Side-chain requirements for a minibinder against the RRM domain of RNA-binding protein 5

The site on this RRM domain of mouse RNA-binding protein 5 poses a problem of mixed chemistry. Across a helix, a loop and a strand, a methionine and several aliphatic side chains lie among an aspartate, serines, asparagines and exposed backbone. A binder has to cover the nonpolar surface while leaving the polar groups with water or another partner.

Target sequence: DTIILRNIAPHTVVDSIMTALSPYASLAVNNIRLIKDKQTQQNRGFAFVQLSSAMDASQLLQILQSLHPPLKIDGKTIGVDFAKS

Starting minibinder, 93 residues: ESLKSFARRVILRVARKAKRKGLSPKQVAKKLKKKFGKYLKKYEFKEVEKKDPRIYIIKFYFKDGERAYLVIRYYKKKKKIIDYFQLVQKDDQ

The predicted pose of the binder on its target:
């Protein structure tokens, strides 16, 4: 039920991720974990987006992978894939 | 009822009513601040897209460490909320 976002800029925050995903708000996002380096407090370039179901996760992934142009957050093109749940 | 569940329910109710009645994102933020009352540590209101449809993000910091985010897409010239997107989760500190 989770997708991974890759190639996230070091200064990107959860707010930016939510803003970028807002057009797809009908898919219920349950949690966003932006992985950070504890020492620098900068993100490590990836985030986990948990949805309410595997079906919602699959649908969001399909949408994001089919975007033209690809999803960008803070100027960086974001890689998307399934995460192991 | 948990604060997470309460916050989700209150945000949904207020945002839905605001969309139906044509309230602005700033009015939504003020209404939510009032409803959260003593549970709220602080809140932030930011316009993150200045061209229509405008995008606003409202962040609520709760005393128990929960954070609530509400993103609103808004046609300012039509005074109409297009859609909204919420997330409530623990502050990862």
């Amino acid at each position: 039920d989770t997708i991974i976002l890759r190639n996230i800029a070091p200064h990107t925050v959860v707010d930016s991720i939510m803003t970028a995903l807002s057009p797809y708000a009908s898919l219920a996002v349950n949690n966003i974990r932006l992985i950070k380096d504890k020492q620098t407090q900068q993100n490590r370039g990836f985030a986990f987006v948990q949805l309410s179901s595997a079906m919602d996760a699959s649908q969001l992934l399909q949408i994001l992978q089919s975007l033209h142009p690809p999803l960008k957050i803070d100027g960086k093109t974001i890689g998307v894939d399934f995460a192991k749940s | 009822e948990s604060l997470k569940s309460f916050a989700r329910r209150v945000i949904l109710r207020v945002a839905r009513k605001a969309k139906r009645k044509g309230l602005s994102p700033k009015q939504v933020a003020k209404k939510l601040k009032k409803k959260f009352g003593k549970y709220l540590k602080k809140y932030e209101f930011k316009e993150v897209e200045k061209k229509d449809p405008r995008i606003y993000i409202i962040k609520f910091y709760f005393k128990d460490g929960e954070r609530a985010y509400l993103v609103i897409r808004y046609y300012k010239k039509k005074k109409k909320i297009i859609d909204y997107f919420q997330l409530v989760q623990k502050d990862d500190q």

All structures and effects on binding are computed, so they are plausible estimates rather than measurements. Each candidate is made from the template, the best design so far, and compared with it. Swaps are always in the binder, which initially meets the target through its second, third and fourth strands.

The first candidate is R73N/L87T/Q89T. Binder R73, on strand 3, rests against target S22. On strand 4, L87 contacts target M18, N31 and I32, and Q89 hydrogen-bonds to N31 and the I32 backbone. The candidate underperforms heavily in silico. It has no reliable bound arrangement, possibly because the shorter side chains cannot reach their partners, though no swap can be blamed individually.

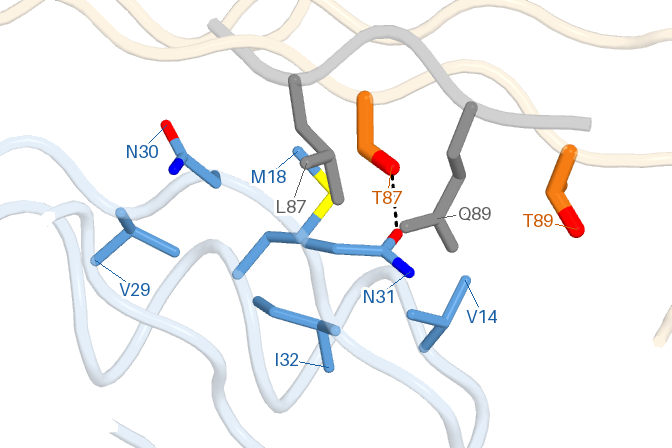
Binder swaps L87T/Q89T near target M18, N31 and I32, with old side chains in gray, new ones in orange and target residues in blue. Only one of the repeated predictions is pictured each time, with dashes for its possible hydrogen bonds; the text counts only contacts that most of the models share.

K59I/R73L/L87I again changes R73 and L87, along with K59 on strand 2, which forms a salt bridge with target D15. This is a much poorer predicted binder, and its placement is uncertain. Isoleucine cannot pair with a carboxylate, which may account for part of the loss.

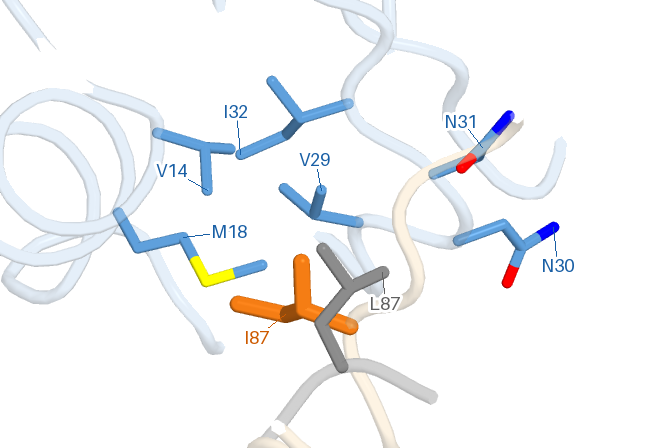
Binder swap L87I beside target M18, N31 and I32.

In V48L/K59M/L87Y, swaps at the salt-bridging lysine and the strand 4 leucine accompany one at V48, which only grazes target T19 from strand 1. The result underperforms by a wide margin in silico. No dependable complex emerges, and both the lost charge and the bulky tyrosine are plausible causes.

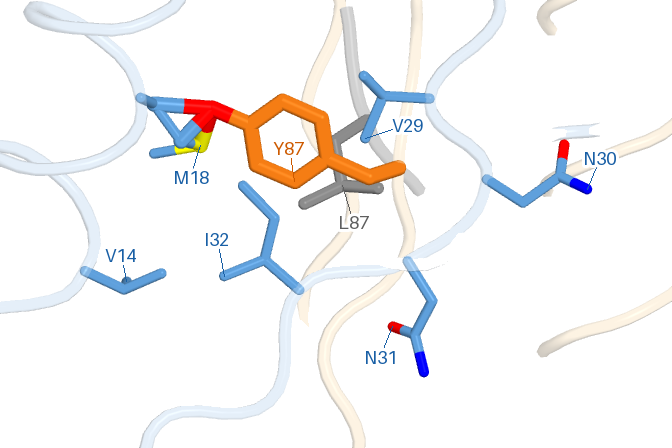
Binder swap L87Y beside target M18, N31 and I32.

Q86I replaces a strand 4 glutamine that lightly brushes target M18 and V29. Predicted binding is essentially unchanged, and the template stays. Isoleucine makes the same faint contacts, suggesting that this side chain is poorly placed to bury more nonpolar surface.

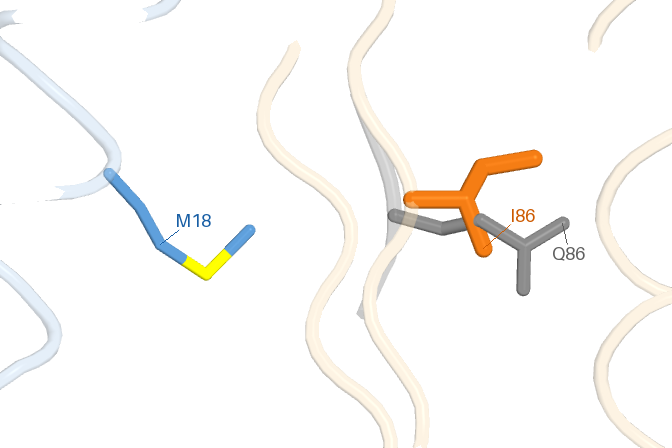
Binder swap Q86I with target M18.

V71R changes a strand 3 valine that lies against target M18 and S22. The candidate is a far poorer predicted binder, with no trustworthy pose. A long, charged side chain probably fits badly into the space beside the methionine.

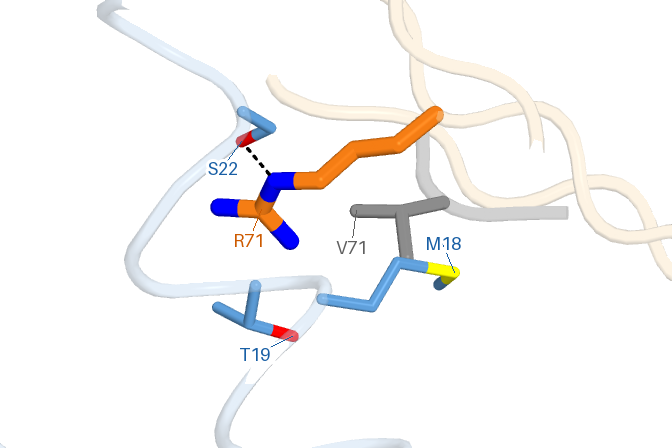
Binder swap V71R near target M18, T19 and S22.

L87F alters only the leucine that meets target M18, N31 and I32. It underperforms in silico and cannot be placed with confidence. Since phenylalanine is also hydrophobic, the likely difficulty is the size or shape of its rigid ring.

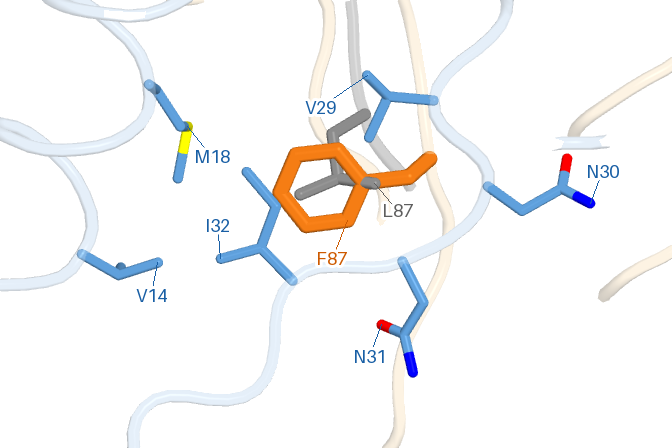
Binder swap L87F beside target M18, N31 and I32.

F85L concerns a strand 4 phenylalanine in contact with target M18, L21, S22, A25 and V29, where the helix runs into the loop. This candidate strongly outperforms the starting design in silico and becomes the template. Leucine keeps those partners and adds target A28. The smaller, more flexible side chain presumably settles into this largely nonpolar patch more easily than a flat ring.

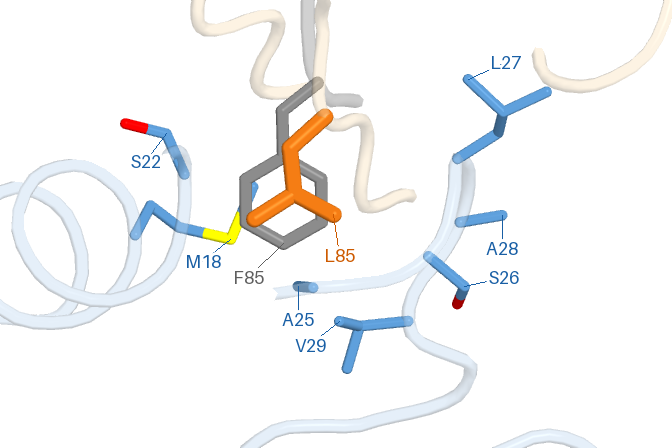
Binder swap F85L among target M18, S22, A25, A28 and V29.

K4F/L87P/V88L changes K4 on helix 1 and V88 on strand 4, both in marginal contact with target N30, and L87, which now touches target M18, V29, N31 and I32. It is a much poorer predicted binder and has no well-defined pose. Proline lacks a backbone amide hydrogen and tends to distort strands, making it a reasonable but unproven suspect.

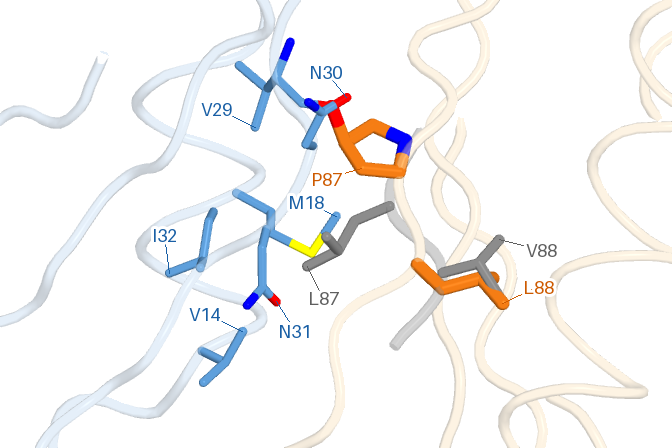
Binder swaps L87P/V88L near target M18, V29, N30 and I32.

K4Y/R8E/V71T also replaces K4, together with R8, which hydrogen-bonds to target N30 from helix 1, and V71, which meets target M18 and S22. In silico it underperforms severely, leaving the new contacts unresolved. Glutamate cannot donate a hydrogen bond as arginine does, and threonine brings a hydroxyl to a partly nonpolar contact, so either could contribute.

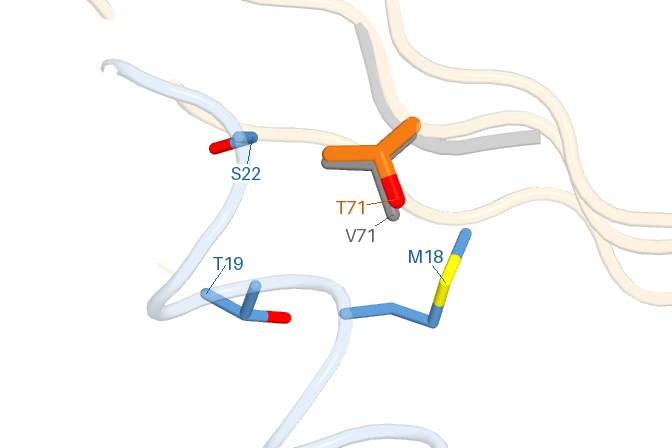
Binder swap V71T, laid onto the template's pose, with target M18, T19 and S22.

D83N exchanges an acid for an amide at a strand 4 position that scarcely reaches target S22. The candidate is a much better predicted binder and is carried forward, with F85L retained. N83 hydrogen-bonds to the backbone of target S22, and binder V71 gains contact with target T19. The likely reason is that asparagine can donate a hydrogen bond to a backbone carbonyl, whereas a charged aspartate of similar size cannot.

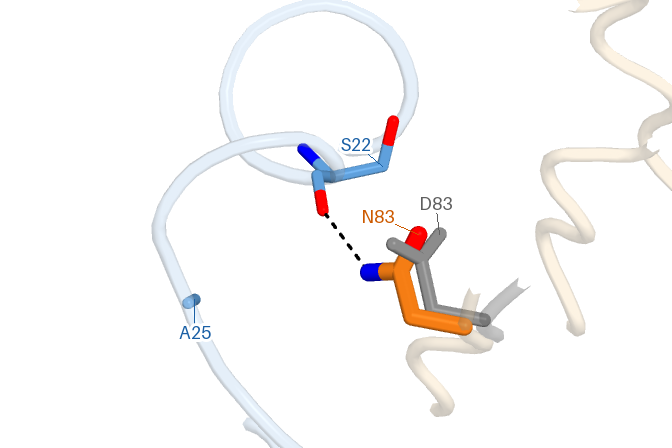
Binder swap D83N with target S22 and A25.

K59R changes the lysine paired with target D15 while preserving its charge. It underperforms the template in silico. Arginine keeps the salt bridge, but binder Y69 loses contact with target M18, and V71 with target T19. Accommodating the larger charged group may shift the neighboring strand against the target helix.

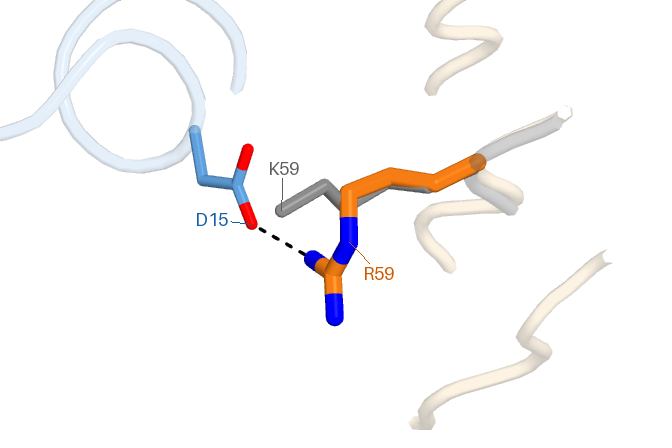
Binder swap K59R with target D15.

R73D/L85I/Q89M spans much of the interface. Binder R73 touches target S22 and P23, L85 covers the patch between helix and loop, and Q89 hydrogen-bonds to target N31 and the I32 backbone. The combination is a far poorer predicted binder. I85 keeps target M18, L21 and S22 but loses the loop residues, while M89 makes no hydrogen bonds and only skims target V14 and I32. New hydrogen bonds form from D73 to target S22 and from N83 to target P23 and S26, although N83 loses its bond to the S22 backbone. These gains apparently cannot offset the losses along strand 4.

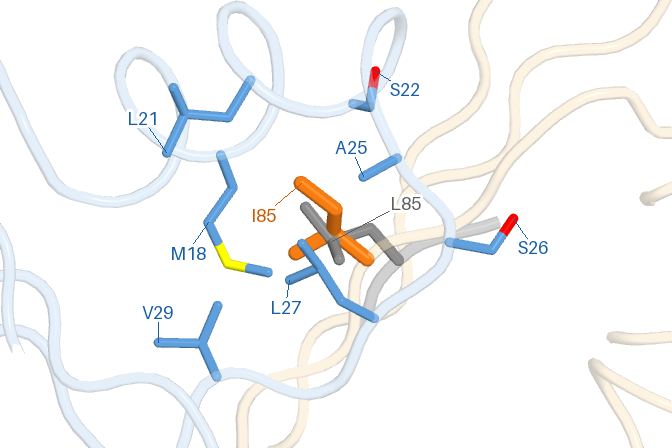
Binder swap L85I among target M18, L21, S22, A25 and V29.

Y69R replaces a strand 3 tyrosine lying against target V14 and M18. It performs on a par with the template in silico and is not adopted. Arginine retains those contacts and adds a salt bridge with target D15. The cost of removing water from the charges may cancel the benefit of pairing them.

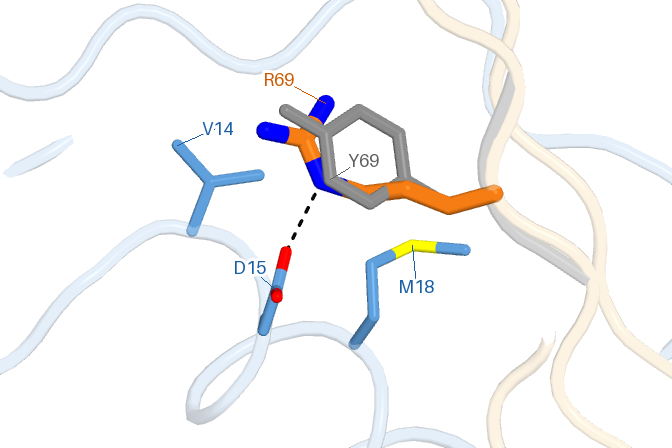
Binder swap Y69R near target V14, D15 and M18.

I72R affects a strand 3 residue with no persistent target contact. It underperforms drastically in silico and yields no reliable pose. Interface contacts do not explain this. Because side chains alternate along a strand, I72 probably faces the binder's own core, where a charge could disturb the fold.

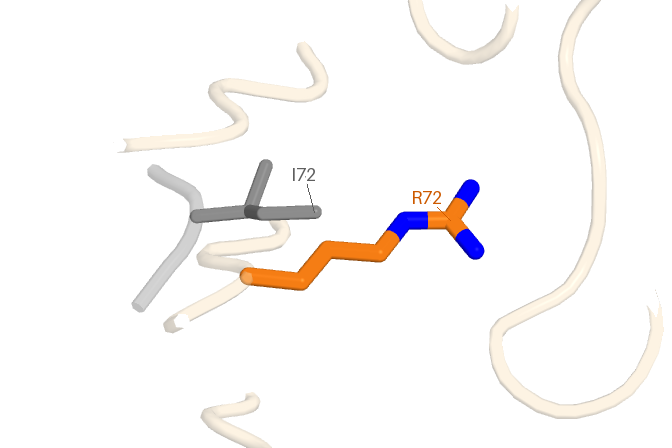
Binder swap I72R, with no target residue close enough to be drawn.

Y69H/R73S/V88I changes the tyrosine on target V14 and M18, the arginine on target S22 and P23, and the valine that grazes target N30. The outcome is a much poorer predicted binder. H69 hydrogen-bonds to target D15 and S73 to target S22, while I88 remains peripheral. Binder N83 shifts from the S22 backbone toward the target loop, and V71 and Y84 lose target T19 and L27, respectively. The new polar contacts seem a poor exchange for the lost packing.

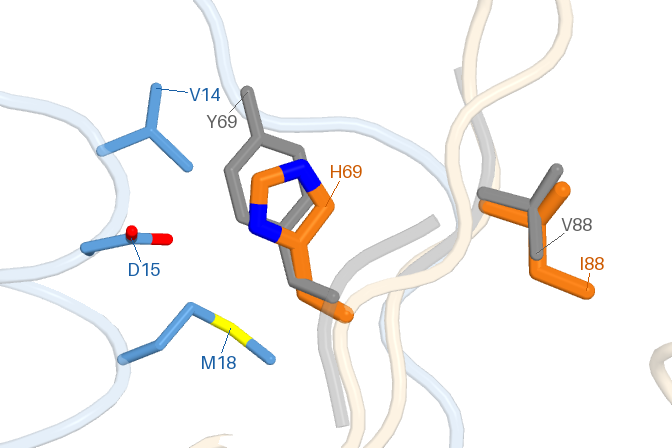
Binder swaps Y69H/V88I with target V14, D15 and M18.

D52E/Y69R/Y84F combines the arginine swap beside target V14 and M18 with changes at D52, a loop residue without steady target contact, and Y84, which meets target L27 through packing and a hydrogen bond between backbones. It outperforms the template in silico and replaces it. R69 touches target V14 and forms a salt bridge with D15, F84 keeps the L27 contacts, E52 still has no steady partner, and N83 gains a hydrogen bond to target S26. Y69R alone is neutral, so the gain presumably involves at least one of the other swaps, but the contacts do not show which.

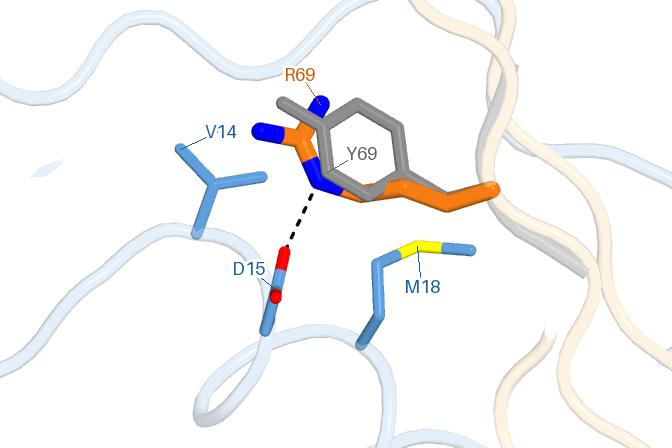
Binder swap Y69R near target V14, D15 and M18.

N83M replaces the asparagine that now hydrogen-bonds to target S26 and the backbone of S22 and A25. This candidate is a far poorer predicted binder, without a convincing pose. Methionine cannot reproduce those bonds, which supports the inference that the position needs a hydrogen-bond donor.

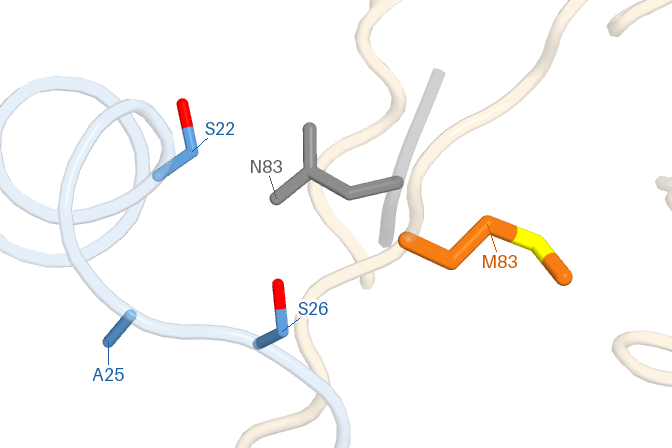
Binder swap N83M, laid onto the template's pose, with target S22, A25 and S26.

R73P changes the strand 3 arginine resting on target S22 and P23. It underperforms in silico. Proline keeps S22 but loses P23, and binder F84 and L85 lose packing against target L27 and A25, respectively. Binder N83 trades its backbone partner A25 for P23, and R69 gains target M18. These scattered changes suggest that proline alters how the sheet sits on the target.

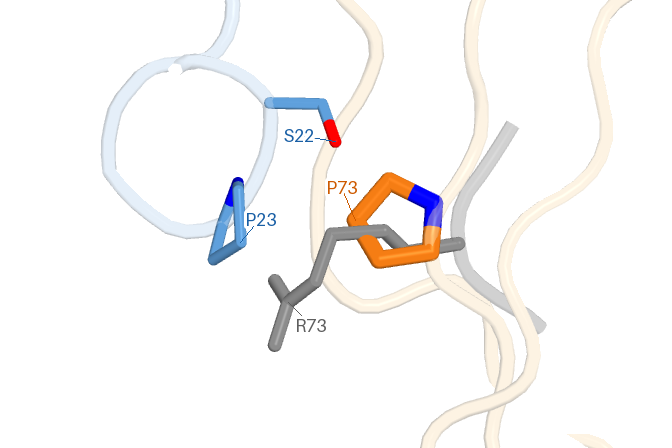
Binder swap R73P with target S22 and P23.

The best design overall carries D52E/Y69R/D83N/Y84F/F85L. It is a much better predicted binder than the starting design, and its interface is modelled with confidence.

Final sequence: ESLKSFARRVILRVARKAKRKGLSPKQVAKKLKKKFGKYLKKYEFKEVEKKEPRIYIIKFYFKDGERARLVIRYYKKKKKIINFLQLVQKDDQ

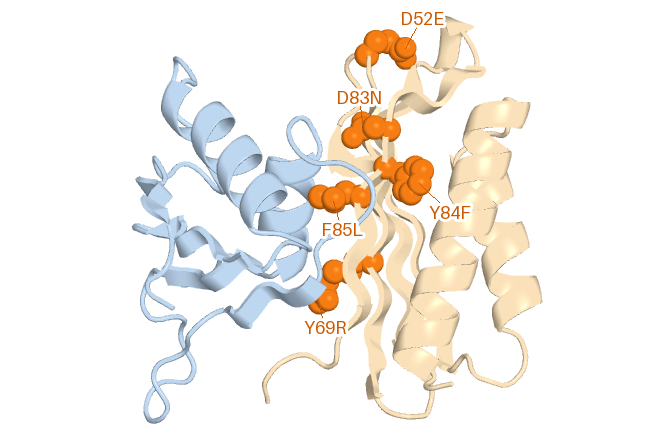
The whole final complex, with the target in pale blue, the binder in pale orange and side chains that differ from the start as orange spheres.

The predictions favor a binder whose fourth strand runs along the target loop, with the backbone of F84 bonded to target L27 and that of Q86 to L27 and V29. The clearest side-chain preferences lie on this strand: leucine at 85 for the nonpolar patch around target M18, L21 and V29, and asparagine at 83 for the backbone near target S22. Leucine at 87 covers target M18 and I32 and is preferred to phenylalanine. Glutamine at 89 supplies hydrogen bonds to target N31 and I32, although it is never varied alone.

Across the target helix, the favored design keeps aliphatic residues at binder positions 55, 57 and 71, lysine at 59 for target D15, and arginine at 73 against target S22 and P23. Position 69 accepts tyrosine or arginine. The predictions disfavor aromatic rings at 85 and 87, arginine at 59, 71 or 72, aspartate or methionine at 83, and proline in the contacting strands. They also weigh against combinations that gain new hydrogen bonds at the expense of established packing.